# Designing a minibinder against amicyanin

The target is amicyanin from Roseovarius: MILKRRQFLACSGAALAVPARAHDKSFTVVIRSFSFEVPESELHPTDKVTFVNHDIAAHTASAIDGSWDTGILEKGESITLTIAQGWIGDFYCVFHPNMTGTLLIGSL

The starting binder: QMLINMVKKMIKDMFEEIRRLKKKGKSDKAIEDFIREEGQNIMQIIQMRGKSEQEKREAKREAIKLLREEAKQMDKEVRKMVKQMIKEIFEQ

Structure prediction before any mutation:
Amino acid sequence: MILKRRQFLACSGAALAVPARAHDKSFTVVIRSFSFEVPESELHPTDKVTFVNHDIAAHTASAIDGSWDTGILEKGESITLTIAQGWIGDFYCVFHPNMTGTLLIGSL
Amino acid sequence: QMLINMVKKMIKDMFEEIRRLKKKGKSDKAIEDFIREEGQNIMQIIQMRGKSEQEKREAKREAIKLLREEAKQMDKEVRKMVKQMIKEIFEQ
């Protein structure tokens, strides 16, 4: 069962146009039990995403089109990437092709 | 040799994970399922990344060798599971 978070503050309708997000946010993807625990939040160019490997086995997070890649993360290693224009959200582990995840990447 | 090094790394990590599952008291079925799934992943990597049939054959031979070497350090039940997986996936 996916946990739903009710932390979104809805902007008031047409009367108050408040930006839905700030820039340069930081997010974490945890790699554990041969899976990716991916944030449900939408990410945008300039945001940072940190991949942390909690498995003994080494993993990567590699975009399916090659636009970004963490490289090999050994047990306990992490890397922080800055989201860039043109990144796609779908990725996988090159050691475990059926180990997949999706970042929800929006426009600026 | 990038392919062979990648395969050896996957096998060493596989046995570290088997040891972790045993220590946590996971069932023989859970461990057997993991062994089979990881064996399939290793073979898939060999097929996807081997640049020639010769390189694929060499990687398979090295994989079988290392799988057997690592299994010797494990208990009797794990050795049997690994031997069966080799037979099903690597020695068709």
């Amino acid at each position: 069962m996916i946990l739903k978070r009710r932390q979104f503050l809805a902007c008031s309708g047409a009367a108050l146009a408040v930006p839905a997000r700030a820039h340069d946010k930081s997010f974490t993807v945890v790699i554990r039990s041969f899976s990716f625990e991916v944030p449900e939040s939408e990410l945008h160019p300039t945001d940072k995403v940190t991949f942390v490997n909690h498995d003994i086995a080494a993993h990567t997070a590699s975009a399916i089109d090659g636009s970004w890649d963490t490289g090999i993360l050994e047990k306990g290693e992490s890397i922080t990437l800055t989201i860039a224009q043109g990144w796609i959200g779908d990725f996988y582990c090159v050691f475990h092709p059926n180990m997949t995840g999706t970042l929800l990447i929006g426009s600026l | 040799q990038m392919l062979i090094n990648m395969v050896k790394k996957m096998i060493k990590d596989m046995f570290e994970e088997i040891r972790r599952l045993k220590k946590k008291g996971k069932s023989d079925k859970a461990i057997e399922d993991f062994i089979r799934e990881e064996g399939q992943n290793i073979m898939q990597i060999i097929q996807m990344r081997g640049k020639s049939e010769q390189e694929k054959r060499e990687a398979k031979r090295e994989a079988i060798k290392l799988l057997r070497e690592e299994a010797k350090q494990m208990d009797k039940e794990v050795r049997k599971m690994v031997k069966q997986m080799i037979k099903e996936i690597f020695e068709q």

All the structures and changes in binding described here are computed predictions, not measurements.

Round 1. The swap R20E reverses a charge in the binder's first helix, where Arg20 rests against target Ile56. The way I see it, this is a predicted gain for binding, and the variant becomes the parent sequence. Glu20 still meets Ile56, while binder Glu17 loses its contact with target Phe34. These contacts do not explain the gain, though the site may prefer a negative charge.

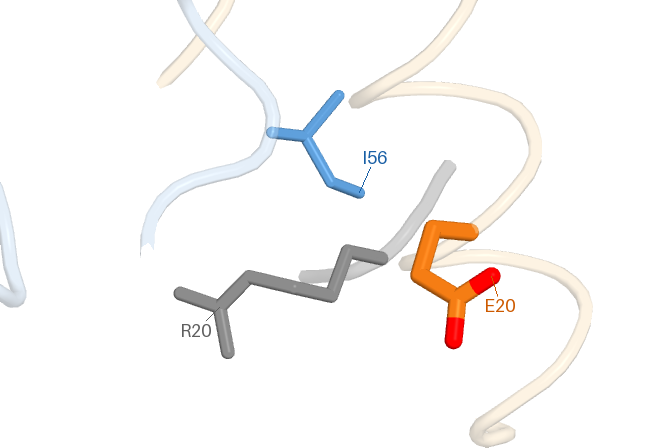
R20E beside target Ile56, with the old side chain gray, the new one orange and the target's residues blue. The close-ups each come from a single predicted structure, whose polar contacts are dashed; only those that persist from model to model count as bonds in the text.

Round 2. Binder Lys9, in the first helix, forms a salt bridge with target Glu74 and leans on target Phe95. Once K9R is made, the predicted interaction is undermined, and the parent sequence stays. The variant cannot be placed on the target with confidence. Arginine keeps the positive charge, so its broader, flatter tip may be what fits poorly.

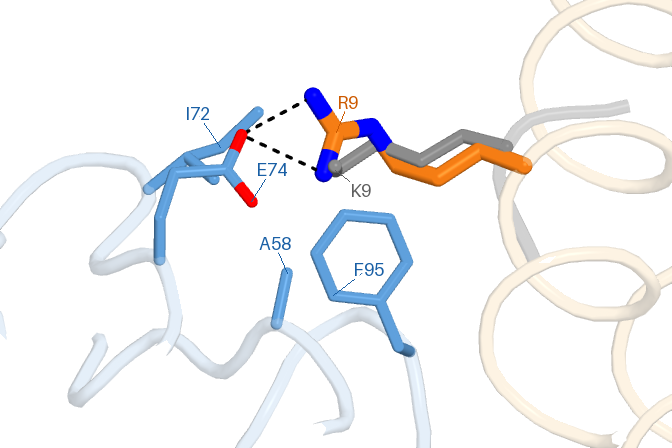
K9R with target Ala58, Ile72, Glu74 and Phe95.

Round 3. Here E38I/N41S is examined, in the second helix. Binder Glu38 hydrogen-bonds to target His96, while binder Asn41 lies against that histidine and hydrogen-bonds to the backbone of target Phe95. Predicted binding is diminished, and neither swap is kept. Ile38 meets target Phe34 instead, and Ser41 only grazes target Phe95, His96 and Pro97. The lost hydrogen bonds are a plausible cause, but we cannot divide the blame between the swaps.

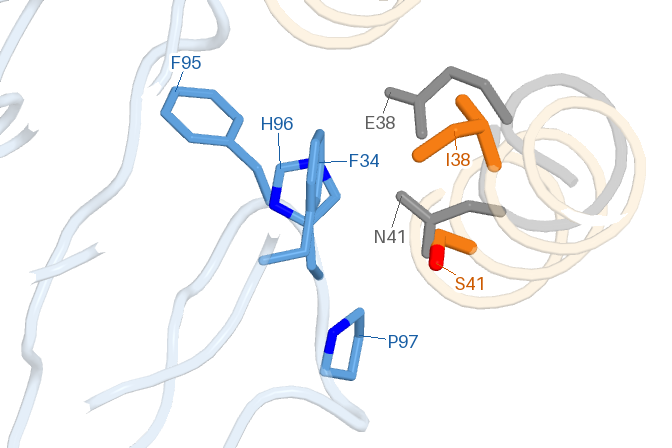
E38I/N41S with target Phe34, Phe95, His96 and Pro97.

Round 4. E20Q replaces binder Glu20, which touches target Ile56, with its neutral amide counterpart. Predicted binding deteriorates, so Glu20 stays. Gln20 still touches Ile56, and binder Glu17 regains target Phe34. Since arginine, glutamate and glutamine all reach Ile56, the advantage of glutamate probably comes from its charge, although no charged partner is evident.

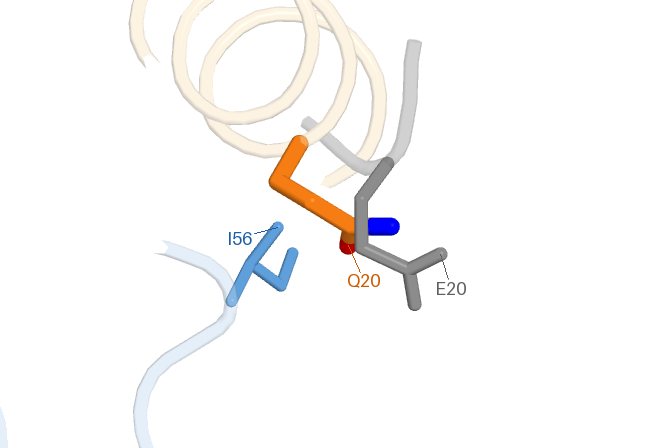
E20Q beside target Ile56.

Round 5. E38Y puts an aromatic ring in place of binder Glu38, the hydrogen-bond partner of target His96. I read this as a large predicted loss for binding, and the swap is dropped. No reliable arrangement of the complex emerges. Tyrosine can also hydrogen-bond, but it is bulkier and uncharged, and either difference could matter.

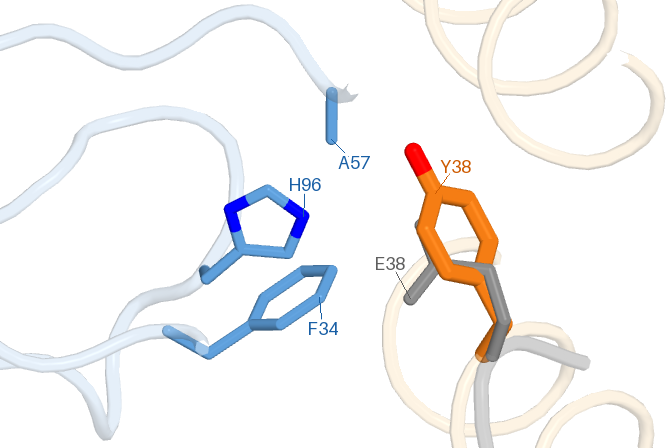
E38Y with target Phe34, Ala57 and His96.

Round 6. Binder Met6, in the first helix, lies across target Val94 and Phe95. With M6V in place, the modelled interaction is weakened, and the parent sequence keeps methionine. The variant's position on the target is uncertain. Valine is hydrophobic too, but its short, branched side chain probably cannot cover the patch as a long, flexible one does.

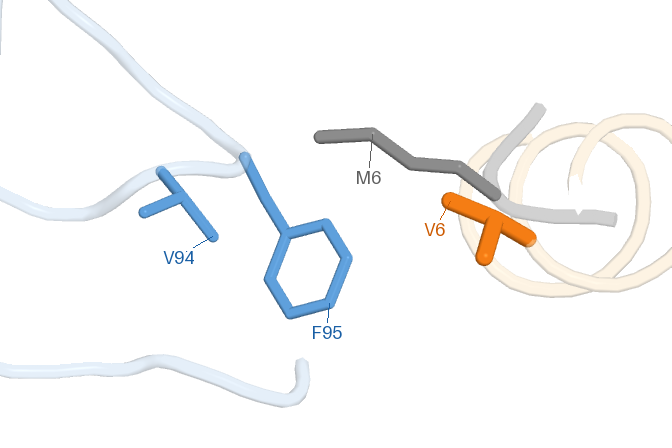
M6V with target Val94 and Phe95.

Round 7. Next comes E38Q, which preserves the size of binder Glu38 but removes the charge from the group bonded to target His96. Predicted binding is greatly diminished, and the swap is discarded. The complex has no dependable structure to inspect. Because so similar a side chain cannot stand in, I infer that the carboxylate itself matters, perhaps as a strong hydrogen-bond acceptor.

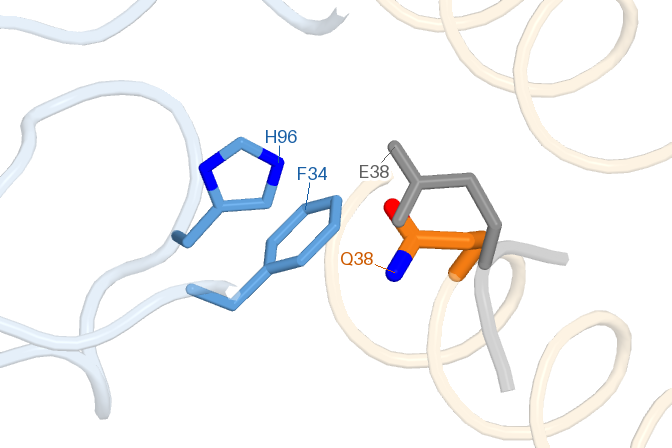
E38Q with target Phe34 and His96.

Round 8. E38K/R49Q alters the second helix, where binder Glu38 bonds to target His96 and binder Arg49 just brushes target Tyr92 and Val94. Predicted binding deteriorates sharply, and both swaps are left behind. The binder finds no convincing placement. Lysine at 38 fits the pattern of losses when the carboxylate goes, but the effect of R49Q cannot be separated from it.

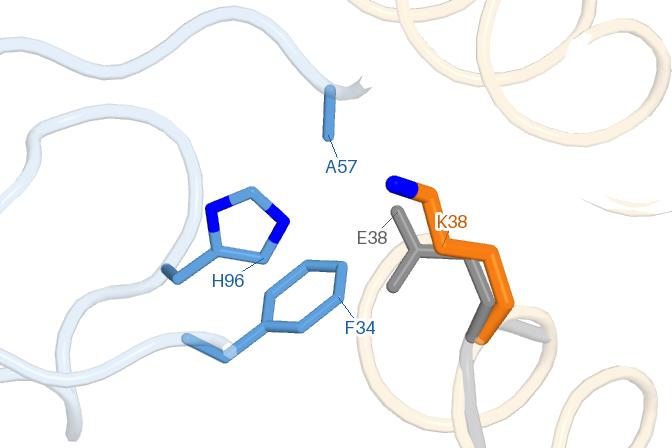
E38K, with the variant laid onto the earlier design's pose, near target Phe34, Ala57 and His96.

Round 9. E16A/I45V shortens a side chain on each of the first two helices. Binder Glu16 rests on target Ile56, and binder Ile45 on target Phe95 and Pro97. To my eye, this is a large predicted gain for binding, and both swaps enter the parent sequence. Ala16 hardly reaches Ile56, while Val45 keeps the partners that isoleucine had. Alanine may stabilize the helix or take an awkward charge away from a hydrophobic surface, and valine may fit more snugly. Neither is tried alone, so the credit belongs to the pair.

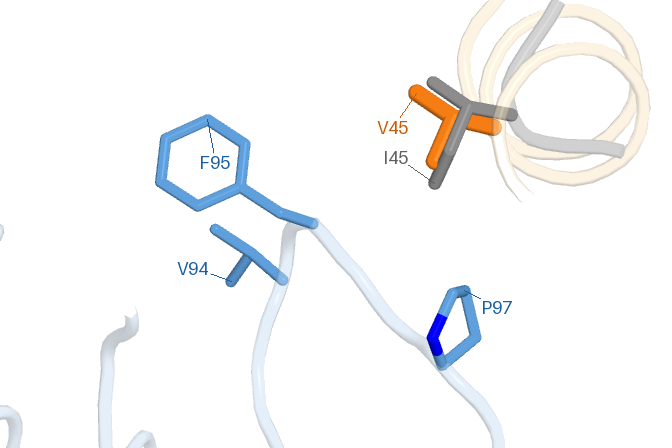
I45V with target Val94, Phe95 and Pro97.

Round 10. E20Q/E38Y combines earlier swaps on the new parent sequence, replacing binder Glu20 at target Ile56 and binder Glu38 at target His96. Once both are made, the predicted interaction is severely undermined, and the glutamates stay. Gln20 still meets Ile56. Tyr38 lies against target Phe34 and His96 and even hydrogen-bonds to the histidine, while binder Asn41 loses contact with it. Each swap was already unfavorable alone, and a hydrogen bond from a neutral group apparently does not make up for the missing carboxylates.

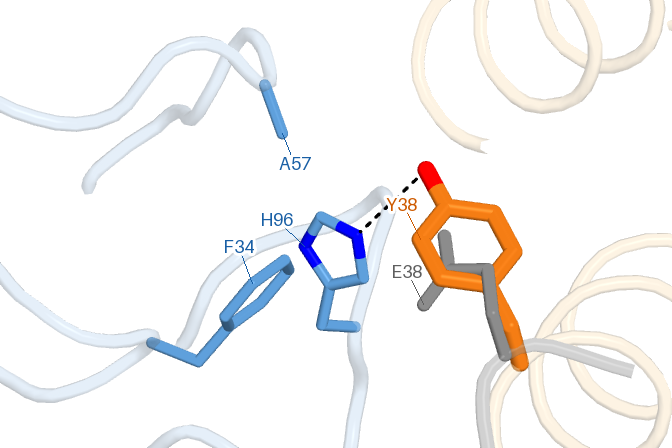
E38Y with target Phe34, Ala57 and His96.

Round 11. Here we examine D13S/Q44G. Binder Asp13 touches target Ala57 and hydrogen-bonds to the backbone of target Ala58, though it sits near the like charge of target Glu74. Binder Gln44 rests on target Pro97. Predicted binding is much diminished, and the pair is rejected. The variant cannot be docked with any certainty. Serine may lose the backbone bond, while glycine removes a side chain and tends to loosen a helix; either or both could be responsible.

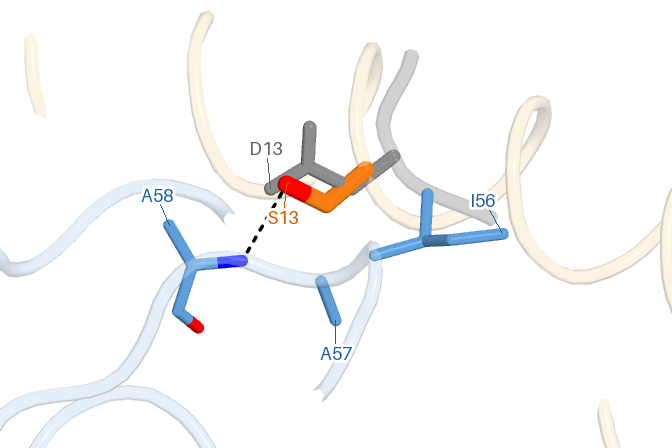
D13S with target Ile56, Ala57 and Ala58.

Round 12. E17V changes binder Glu17, in the first helix, which now makes only glancing contact with target Phe34 and Ile56. Predicted binding improves, and Val17 joins the parent sequence. The valine settles against Ile56. A compact nonpolar side chain probably suits this hydrophobic spot better than a carboxylate, which is costly to shield from water.

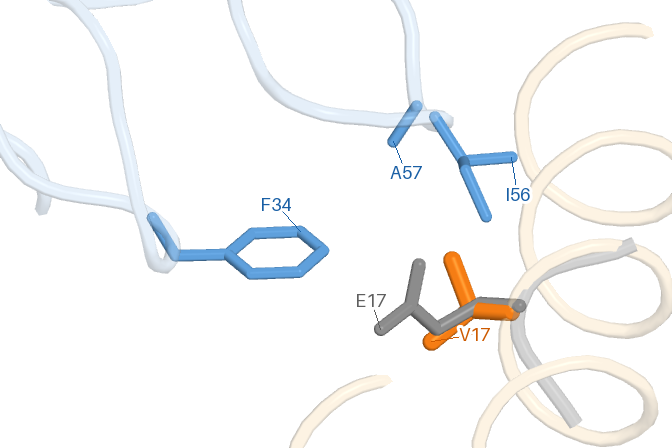
E17V with target Phe34, Ile56 and Ala57.

Round 13. N41D gives a negative charge to binder Asn41, which sits against target His96. As I see it, the swap is a non-event for predicted binding, and the parent sequence is unchanged. Asp41 holds the same contact. The two side chains are nearly identical in shape, which seems to count for more than charge here.

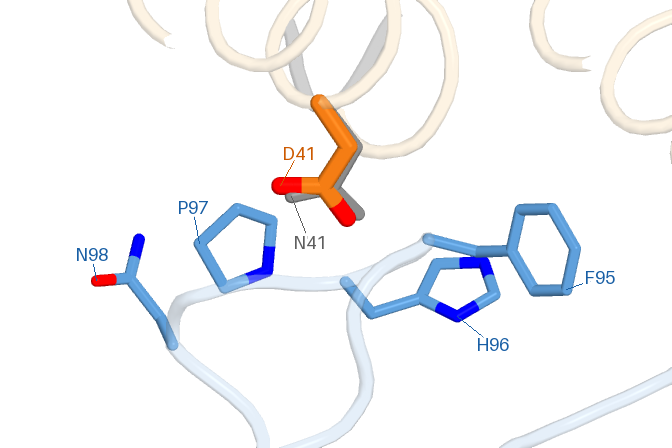
N41D with target Phe95, His96, Pro97 and Asn98.

Round 14. Binder Met74 lies in a loop and has no lasting contact with the target. After M74E, the predicted interaction is preserved much as in the parent sequence, and the swap is not adopted. The new glutamate also stays clear of the target, which likely explains why so large a chemical change matters so little.

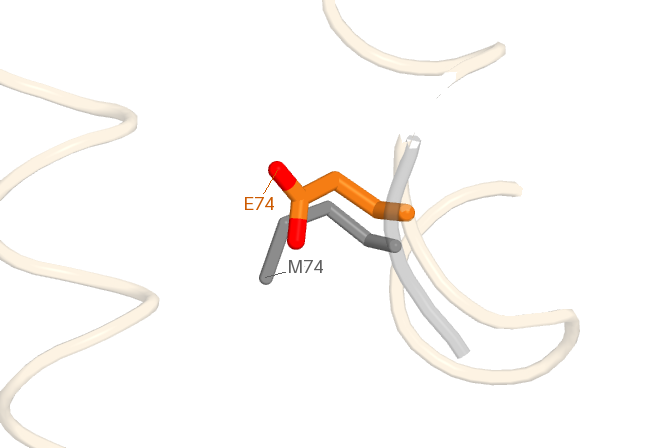
M74E, with no target residue close enough to be drawn.

Round 15. Now consider Q44M, in the second helix, where binder Gln44 leans on target Pro97. Predicted binding is essentially unaffected, so glutamine stays. Met44 keeps Pro97 and also reaches target Asn98. The position seems to accept a long side chain whether polar or not, and an added contact need not bring a benefit.

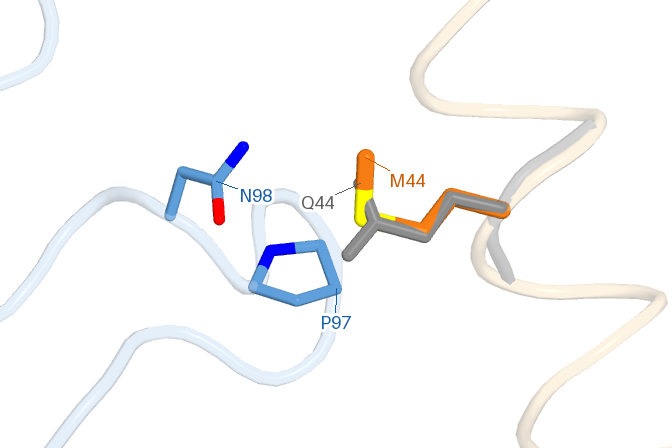
Q44M with target Pro97 and Asn98.

Round 16. Q54R adds a positive charge in the third helix, where binder Gln54 makes no persistent contact with the target. Predicted binding remains comparable, and the parent sequence stands. Arg54 finds no steady partner either, so the charge is presumably too far from the interface to matter.

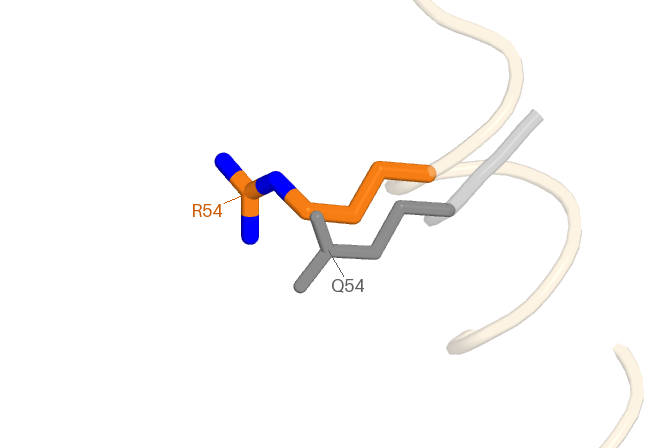
Q54R, with no target residue near enough to be shown.

Round 17. M6L replaces binder Met6, which spans target Val94 and Phe95, with a branched residue of similar size. I take this as a predicted loss for binding, and methionine is retained. Leu6 touches Phe95 but no longer Val94. Together with the valine result, this suggests that the patch needs the reach of an unbranched chain as well as its hydrophobicity.

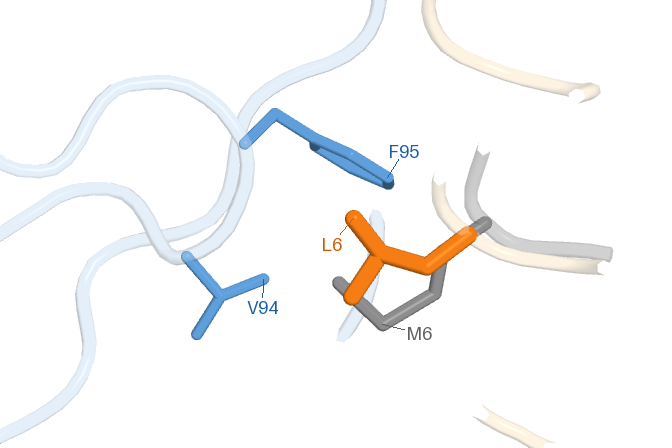
M6L with target Val94 and Phe95.

The best design overall comes from round 12 and carries E16A/E17V/R20E/I45V. It is predicted to bind far better than the starting binder, and its interface is modelled with confidence.

Its sequence is: QMLINMVKKMIKDMFAVIRELKKKGKSDKAIEDFIREEGQNIMQVIQMRGKSEQEKREAKREAIKLLREEAKQMDKEVRKMVKQMIKEIFEQ

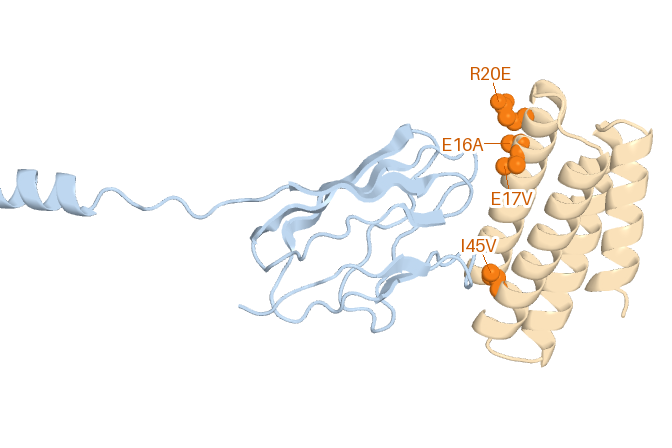
The whole final complex, with the target pale blue, the binder pale orange and the side chains that differ from the start as orange spheres.

What does amicyanin want from a binder? The predictions favor nonpolar cover for the target's loop from Val94 to Pro97. Binder Met6 spans Val94 and Phe95, and is preferred to valine or leucine. Binder Met10 meets Phe95, Val45 meets Phe95 and Pro97, and Met48 meets Pro97. Near target Ile56, the favored binder residues are a nonpolar Val17, an acidic Glu20 and a small Ala16, although Ala16 and Val45 are supported only as a pair. The binder's own Phe34, never varied, rests against target Phe34.

Among the polar contacts, the clearest predicted preference is for binder Glu38 at target His96, since every variant lacking it fares worse. Binder Lys9 is preferred to arginine opposite target Glu74. Binder Asp13, bonded to the backbone of target Ala58, and binder Arg49, which in the final model hydrogen-bonds to target Tyr92 and touches Val94, are sensible to keep, though neither was changed alone.

The predictions leave room for asparagine or aspartate at binder position 41, glutamine or methionine at 44, and the swaps tried away from the interface at 54 and 74. They argue against removing the negative charge at 20 or 38, putting a branched side chain at 6, or combining serine at 13 with glycine at 44.